# Nanobody substitutions against Toxin

The target, named simply Toxin: MIKFEFDENKSRSNLEKHGIDFHTAQGLWNDSDLIEIPANTSDEPRYLVVGLLNGKHWSGVITYRGTNIRIISVRRSRKAEVSLYESA

The starting nanobody, numbered sequentially along the chain: QVQLVESGGGLVQAGGSLRLSCAASGRTDSIYATAWFRQAPGKEREFVAAVFRGGAAVYADSVKGRFTISRDNAKNTVFLQMNSLKPEDTAVYYCAALIGSRRILTEGEMDYWGQGTQVTVSS

Here is the predicted structure of the unmutated complex.
């Protein structure tokens, strides 16, 4: 079972800004075609995930806390990220 | 049972170009993605670029626009064209392969690694 963590204030602000909270975003990990790639970091490792949820492509920034997935932000996927997802 | 051999490293002046090769042998039909990582002295290994079997390529922000990854399927070889090189690009460059239909390009998920090739960029 995948366990998630996140800042609840950040989740609420993400809903206002991007139209999805981090509770809903967890559904991305039901996508068997989810892509995860390393992102630029200067301190803790971060990863970009790209997946399909409710008929839309979403891109998330995450880090790992042990085996837990910490969700940092989620937004609609950019055109290049959708292209990566579709052509991988 | 995949072997990866990097080549093309060397010494180059800042602003110069270098082309790395990653030759794969063995069960190469099982490779889903080929990636380049690099490790500078005293630093952790970091992702540089990858190309998927379907042809999609992805780049770290630090190299985007300067590096191009490509694949020659007939020769089972992946190339990294490195242009506009900077001293901070100095590192050992490693080729890695991901087997199967997995789409997670983290260091810990790579199934096979090459021995590495040294790239040194002088000012």
């Amino acid at each position: 079972m995948i366990k998630f963590e996140f800042d609840e204030n950040k989740s609420r602000s993400n809903l206002e800004k991007h139209g999805i909270d981090f509770h809903t975003a967890q559904g991305l990990w039901n996508d068997s075609d989810l892509i995860e790639i390393p992102a630029n970091t200067s301190d803790e490792p971060r990863y970009l995930v790209v997946g399909l949820l409710n008929g839309k492509h979403w891109s998330g920034v995450i880090t790992y806390r042990g085996t837990n997935i910490r969700i940092i932000s989620v937004r609609r996927s950019r055109k290049a990220e959708v292209s990566l997802y579709e052509s991988a | 049972q995949v072997q990866l051999v990097e080549s093309g490293g060397g010494l180059v002046q800042a602003g110069g170009s270098l082309r790395l090769s990653c030759a794969a042998s063995g069960r190469t039909d099982s490779i889903y993605a080929t990636a380049w990582f690099r490790q500078a002295p005293g630093k952790e290994r970091e992702f540089v670029a990858a190309v998927f079997r379907g042809g999609a390529a992805v780049y770290a922000d630090s190299v985007k626009g300067r590096f191009t990854i490509s694949r020659d399927n007939a020769k089972n070889t992946v190339f990294l064209q490195m242009n506009s090189l900077k001293p901070e690009d100095t590192a050992v460059y490693y080729c890695a392969a991901l087997i199967g239909s997995r789409r997670i390009l983290t260091e810990g998920e790579m199934d096979y690694w090459g021995q590495g090739t040294q790239v040194t960029v002088s000012s």

All structures and binding effects described here were computational predictions, not measurements.

## The target strand around Glu36

Tyrosine in place of Leu105, in the binder's CDR3, was predicted to be strongly deleterious. The leucine had made a backbone-to-backbone hydrogen bond with target Glu36, whereas the variant could not be placed on the target with confidence. Tyrosine has the same backbone groups, so its side chain may have fitted poorly.

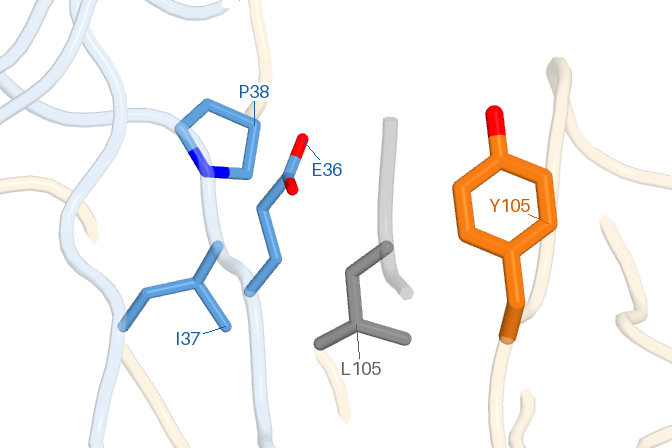
Tyrosine in place of Leu105, laid onto the earlier pose, with the old side chain gray, the new one orange and target Glu36, Ile37 and Pro38 blue. Each close-up shows one of several predicted models, with close polar atoms joined by dashes; a bond that most other predictions lack is treated as absent in the text.

With serine in place of Ile104, also in CDR3, the modelled interaction got stronger. Isoleucine had only rested against target Glu36, while serine hydrogen-bonded to it. A hydroxyl was probably a better partner for the carboxylate than a hydrocarbon. This variant became the running best.

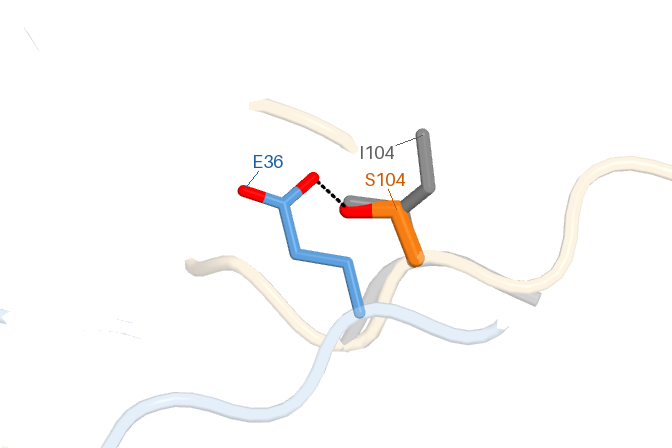
Serine in place of Ile104, with target Glu36.

Tyrosine in place of Val58, in CDR2, made the nanobody less likely to bind, by the model. Both side chains lay against target Ile37 and Leu84, and the variant added contacts from binder Phe52 to target Ile35 and from binder Ala56 to Leu84. These gains did not explain the setback, though a compact aliphatic group may suit this hydrophobic patch better. Valine stayed.

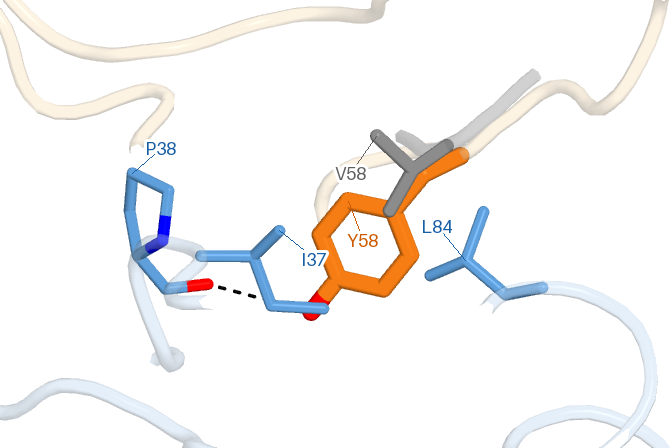
Tyrosine in place of Val58, with target Ile37, Pro38 and Leu84.

Phenylalanine in place of the binder's Leu105 weakened the modelled interaction greatly. Where leucine had paired its backbone with target Glu36, no reliable arrangement of the complex emerged. Phenylalanine lacks tyrosine's hydroxyl, so that group alone was unlikely to explain the earlier result.

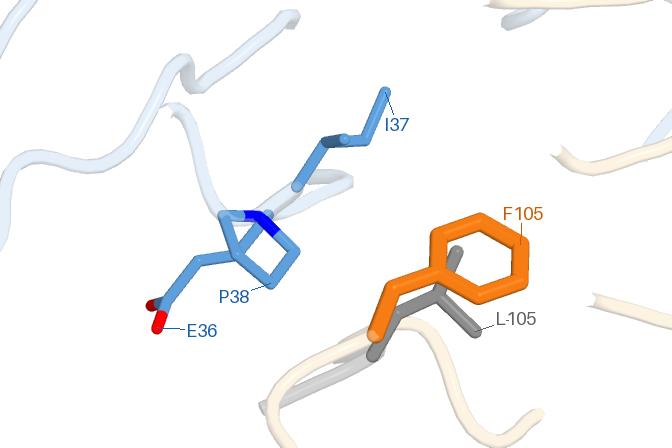
Phenylalanine in place of Leu105, with target Glu36, Ile37 and Pro38.

Valine in place of Ser104 in CDR3 was predicted to be deleterious. The hydrogen bond to target Glu36 gave way to simple packing. Binder Leu105 gained contact with target Ile37, while binder Val58 lost Leu84. Valine, like isoleucine, has no side-chain donor, which supported a role for the hydroxyl. Serine was kept.

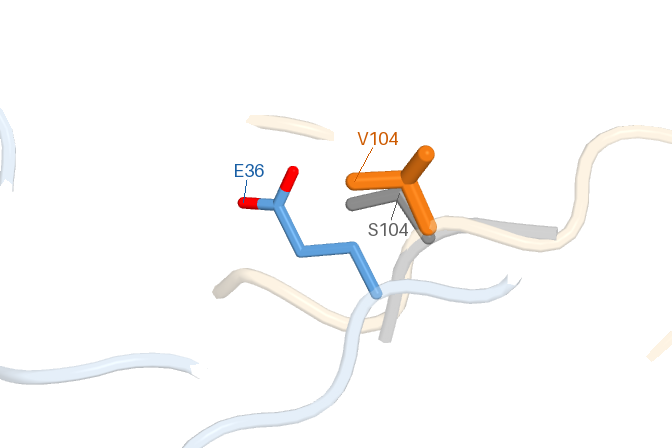
Valine in place of Ser104, with target Glu36.

Lysine in place of the binder's Leu105 left the nanobody far less likely to bind, by the model. The complex was again too uncertain to show whether the backbone bond to target Glu36 survived. A flexible, charged chain was evidently no better a replacement than an aromatic ring, and leucine remained.

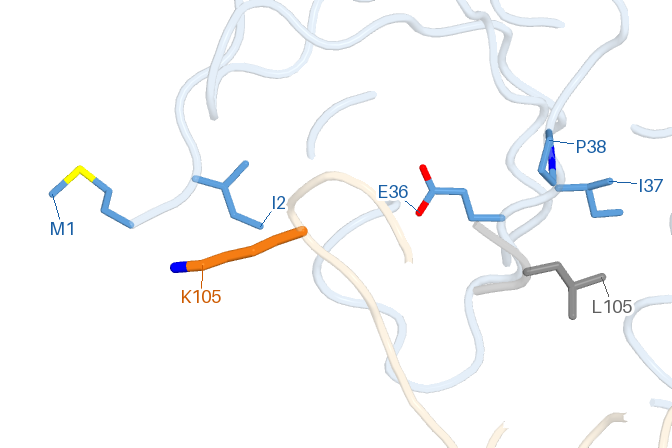
Lysine in place of Leu105, laid onto the earlier pose, with target Met1, Ile2, Glu36, Ile37 and Pro38.

## The target's C-terminus and the strand face

Serine in place of Gly54, in CDR2, was predicted to be beneficial. Glycine had only grazed target Ser87 and Ala88, at the end of the C-terminal helix. Serine hydrogen-bonded to the backbone of Ser87, and binder framework residue Phe47 gained contact with target Ile37. Helix ends expose unpaired backbone groups that a short polar side chain can satisfy, which may have helped. The running best now carried Ser54 and Ser104.

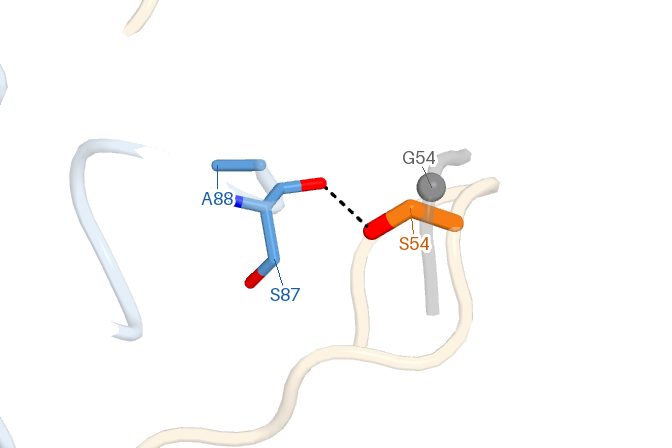
Serine in place of Gly54, with target Ser87 and Ala88.

The modelled interaction got much weaker with glycine in place of the binder's Ser104. Glycine lost the hydrogen bond and hardly reached target Glu36, and binder Phe47 came away from Ile37. Small size alone therefore seemed not to be serine's advantage. Glycine offered neither a hydroxyl nor valine's packing, and may also have loosened CDR3.

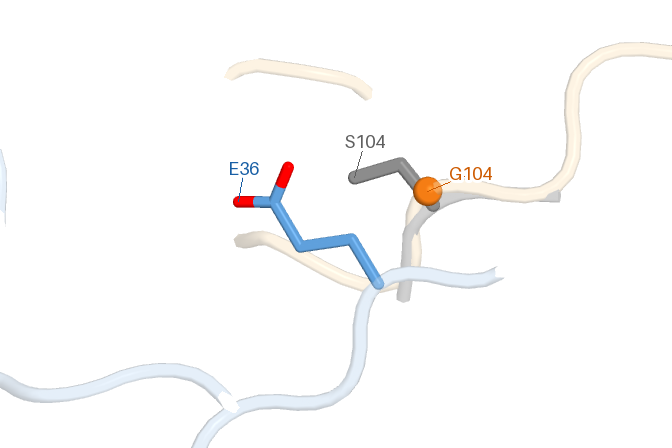
Glycine in place of Ser104, with target Glu36.

Aspartate in place of Phe52, in CDR2, was strongly deleterious in the prediction. The ring had lain against target Leu84 and Ala88. Aspartate kept Leu84 and hydrogen-bonded to Ser87, but binder Ser54 and Ala56 both lost their contacts with Ser87, and binder Arg103 lost its salt bridge to target Asp33. Binder Thr106 picked up target Pro38, while binder Lys64 came near the like charge of target Arg78. A carboxylate on this hydrophobic patch seemed to have unsettled the wider interface, and phenylalanine stayed.

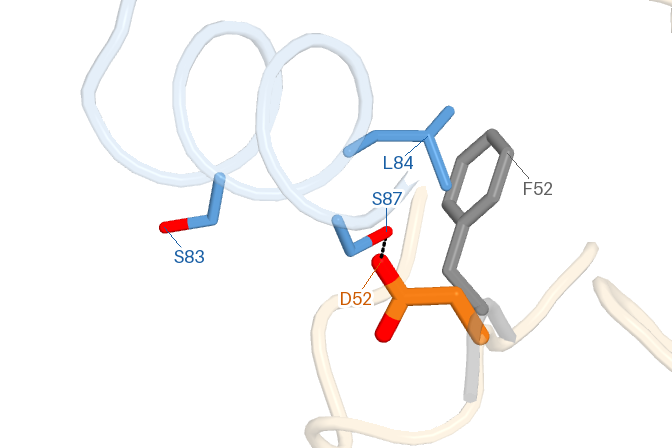
Aspartate in place of Phe52, with the old binder laid onto the new pose and target Ser83, Leu84 and Ser87 drawn.

With tryptophan in place of the binder's Ser54, binding became far less likely, by the model. Serine had hydrogen-bonded to the backbone of target Ser87, but the variant had no dependable position on the target. Since both glycine and serine had fitted, the indole was probably too bulky beside the helix end.

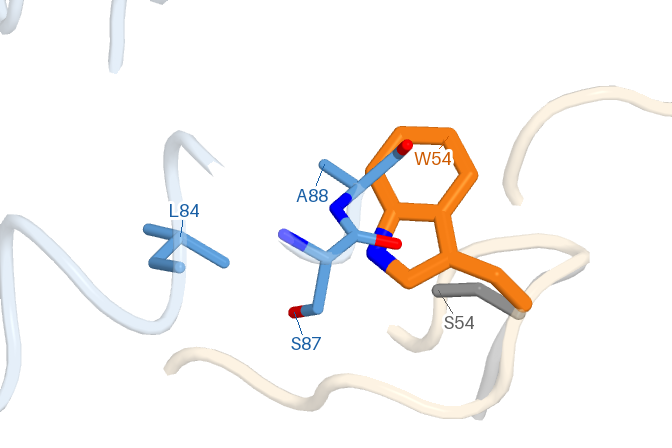
Tryptophan in place of Ser54, laid onto the earlier pose, with target Leu84, Ser87 and Ala88.

Tryptophan in place of Thr106, in CDR3, weakened the modelled interaction. Threonine had sat against target Glu36 and Tyr47, whereas tryptophan kept Tyr47 and traded Glu36 for target Tyr64. Binder Asp61 gained packing and a hydrogen bond with target Asn40, and binder Ser104 gained packing on Glu36. However, binder Phe47, Phe52 and Ala56 lost target Ile37, Leu84 and Ser87, respectively. The large ring may have shifted the nanobody at the expense of those contacts. Threonine was retained.

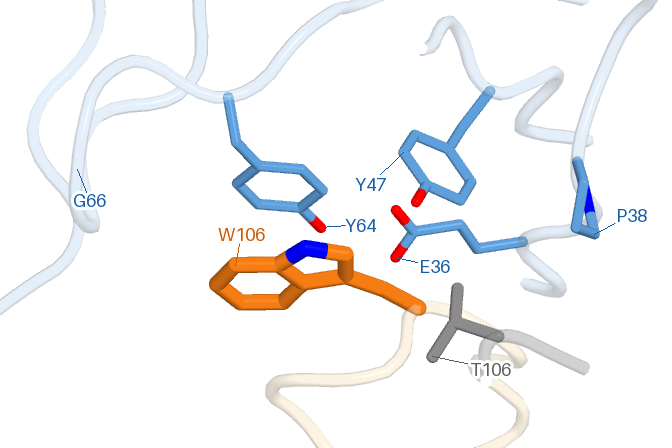
Tryptophan in place of Thr106, with target Glu36, Pro38, Tyr47, Tyr64 and Gly66.

Asparagine in place of Tyr32, in CDR1, made the nanobody more likely to bind, by the model. The tyrosine had hydrogen-bonded to the backbone of target Ala88 in the starting design, but only brushed that residue in the running best. Asparagine made no consistent target contact, and binder Phe47 lost Ile37, so the contacts did not account for the gain. Asn32 joined Ser54 and Ser104 in the running best.

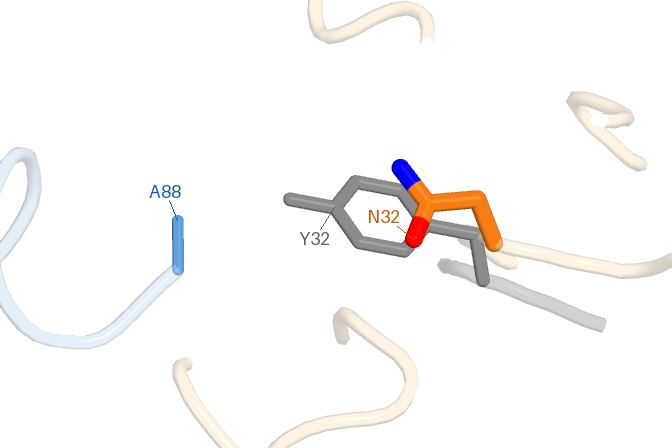
Asparagine in place of Tyr32, with target Ala88.

## CDR3 and CDR2 along the strand and helix

Serine in place of Arg103, in CDR3, was predicted to be highly deleterious. Arginine had formed a salt bridge with target Asp33, packed against Asp33 and Ile35, and hydrogen-bonded to the backbones of Asp33 and Tyr85. Serine kept only the Ile35 contact and the backbone pairing with Glu36. Packing on target Ser87 also passed from binder Ala56 to Ser54. Arginine's reach and charge probably mattered because they linked the target's acidic loop to its helix, which serine could not do.

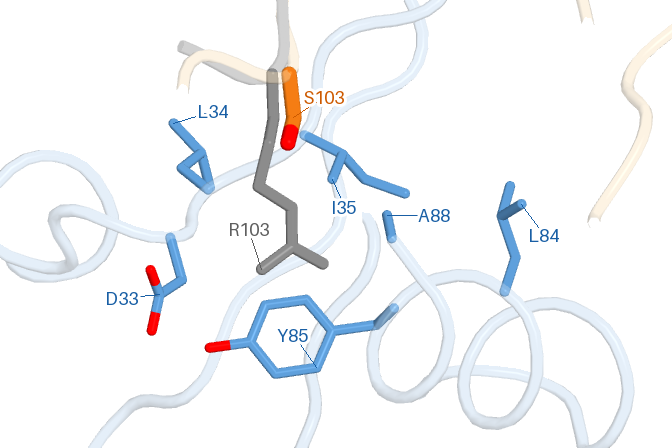
Serine in place of Arg103, with target Asp33, Leu34, Ile35, Leu84, Tyr85 and Ala88.

Tyrosine in place of the binder's Leu105, this time on the current running best, made the modelled interaction far weaker. Leucine's backbone bond to target Glu36 again gave way to an uncertain complex. The substitutions at binder positions 32, 54 and 104 had not made tyrosine tolerable.

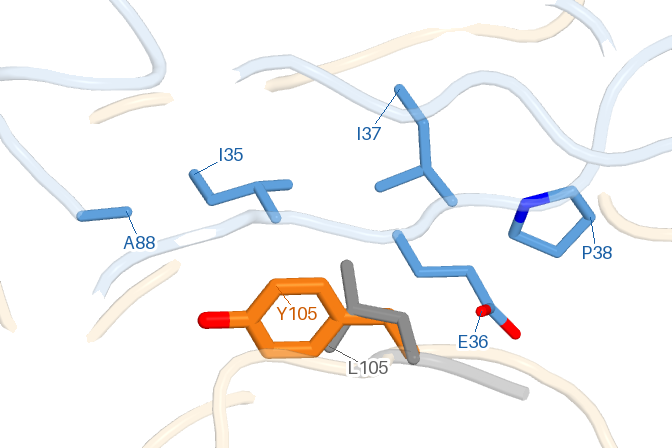
Tyrosine in place of Leu105, with target Ile35, Glu36, Ile37, Pro38 and Ala88.

Glutamine in place of Ala57, in CDR2, was predicted to be neutral. Both residues made only glancing contact with target Leu84, so the longer polar side chain apparently found nothing to engage. The running best kept alanine.

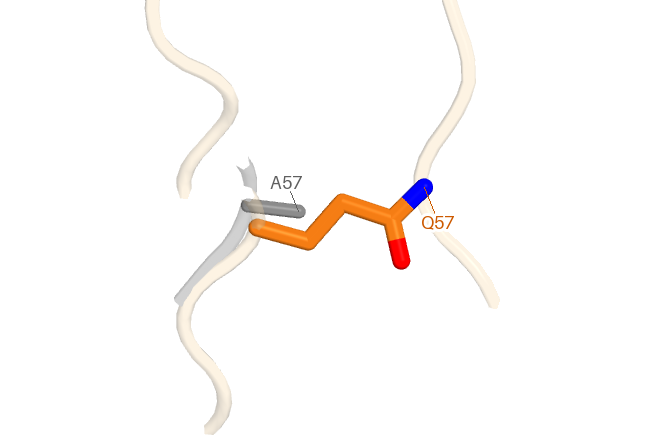
Glutamine in place of Ala57, with no target residue close enough to be drawn.

Glycine in place of the binder's Ser54, a return to the starting residue, left the modelled interaction about the same. The hydrogen bond to the backbone of target Ser87 disappeared, leaving only a light touch on Ser87 and Ala88. Serine's earlier benefit may thus have been marginal, or dependent on binder position 32, which had since changed. Ser54 stayed in the running best.

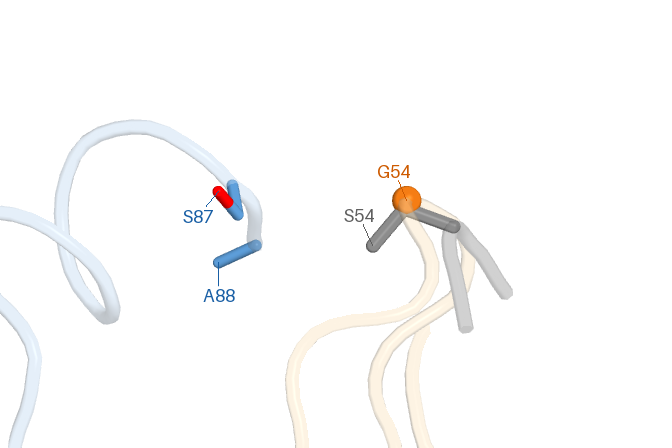
Glycine in place of Ser54, with target Ser87 and Ala88.

Isoleucine in place of the binder's Leu105 was predicted to be strongly deleterious. It kept the backbone bond to target Glu36 and added packing on Ile37, while binder Asp61 and Arg103 gained contacts with target Asn40 and Ala88, respectively. Binder Phe47 lost its backbone hydrogen bond with Asn40, and binder Ala56 lost Ser87. These shifts did not clearly explain so large a drop. Because an isomer fared badly along with the aromatic and charged residues, leucine's particular shape may have been what held CDR3 in position.

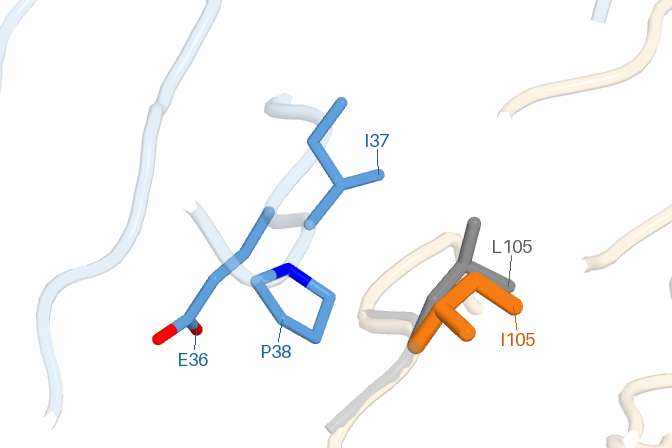
Isoleucine in place of Leu105, with target Glu36, Ile37 and Pro38.

## The final interface

The best design overall carried asparagine in place of Tyr32, serine in place of Gly54 and serine in place of Ile104. By the model, it was far more likely to bind than the starting nanobody, and its interface was predicted with confidence.

Its sequence: QVQLVESGGGLVQAGGSLRLSCAASGRTDSINATAWFRQAPGKEREFVAAVFRSGAAVYADSVKGRFTISRDNAKNTVFLQMNSLKPEDTAVYYCAALIGSRRSLTEGEMDYWGQGTQVTVSS

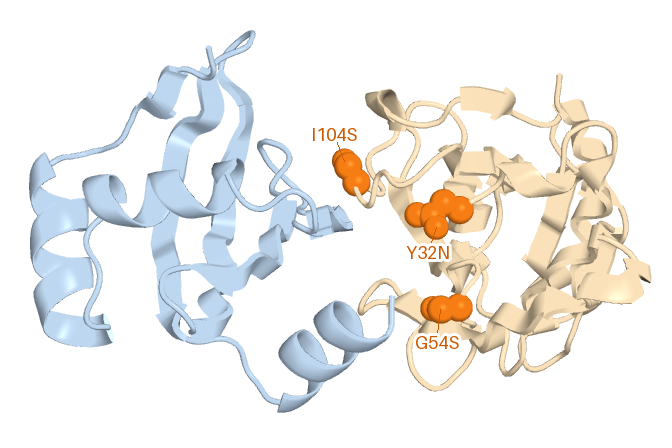
The whole final complex, with the target pale blue, the binder pale orange and the side chains that differ from the start as orange spheres.

Against this target, the predictions favored a CDR3 that paired its backbone with target Glu36 through binder positions 103 and 105. They favored arginine at 103 to reach target Asp33 and Tyr85, a small hydroxyl side chain at 104 for Glu36, leucine specifically at 105, and compact threonine at 106 against Glu36 and Tyr47.

In CDR2, they favored hydrophobic residues, with Phe52 on target Ala88 and Val58 on Ile37 and Leu84. Small residues suited the helix end at target Ser87, where binder Ala56 packed and position 54 accepted serine or glycine. Binder position 57 tolerated glutamine, and asparagine was preferred at 32 without any lasting contact. Framework residues Glu46 and Phe47, never varied, completed the interface at target Asn40 and Pro38.

The predictions argued against large aromatic rings at binder positions 54, 58 and 106, a negative charge at 52, a short side chain at 103, loss of the hydroxyl at 104, and every replacement tried for Leu105.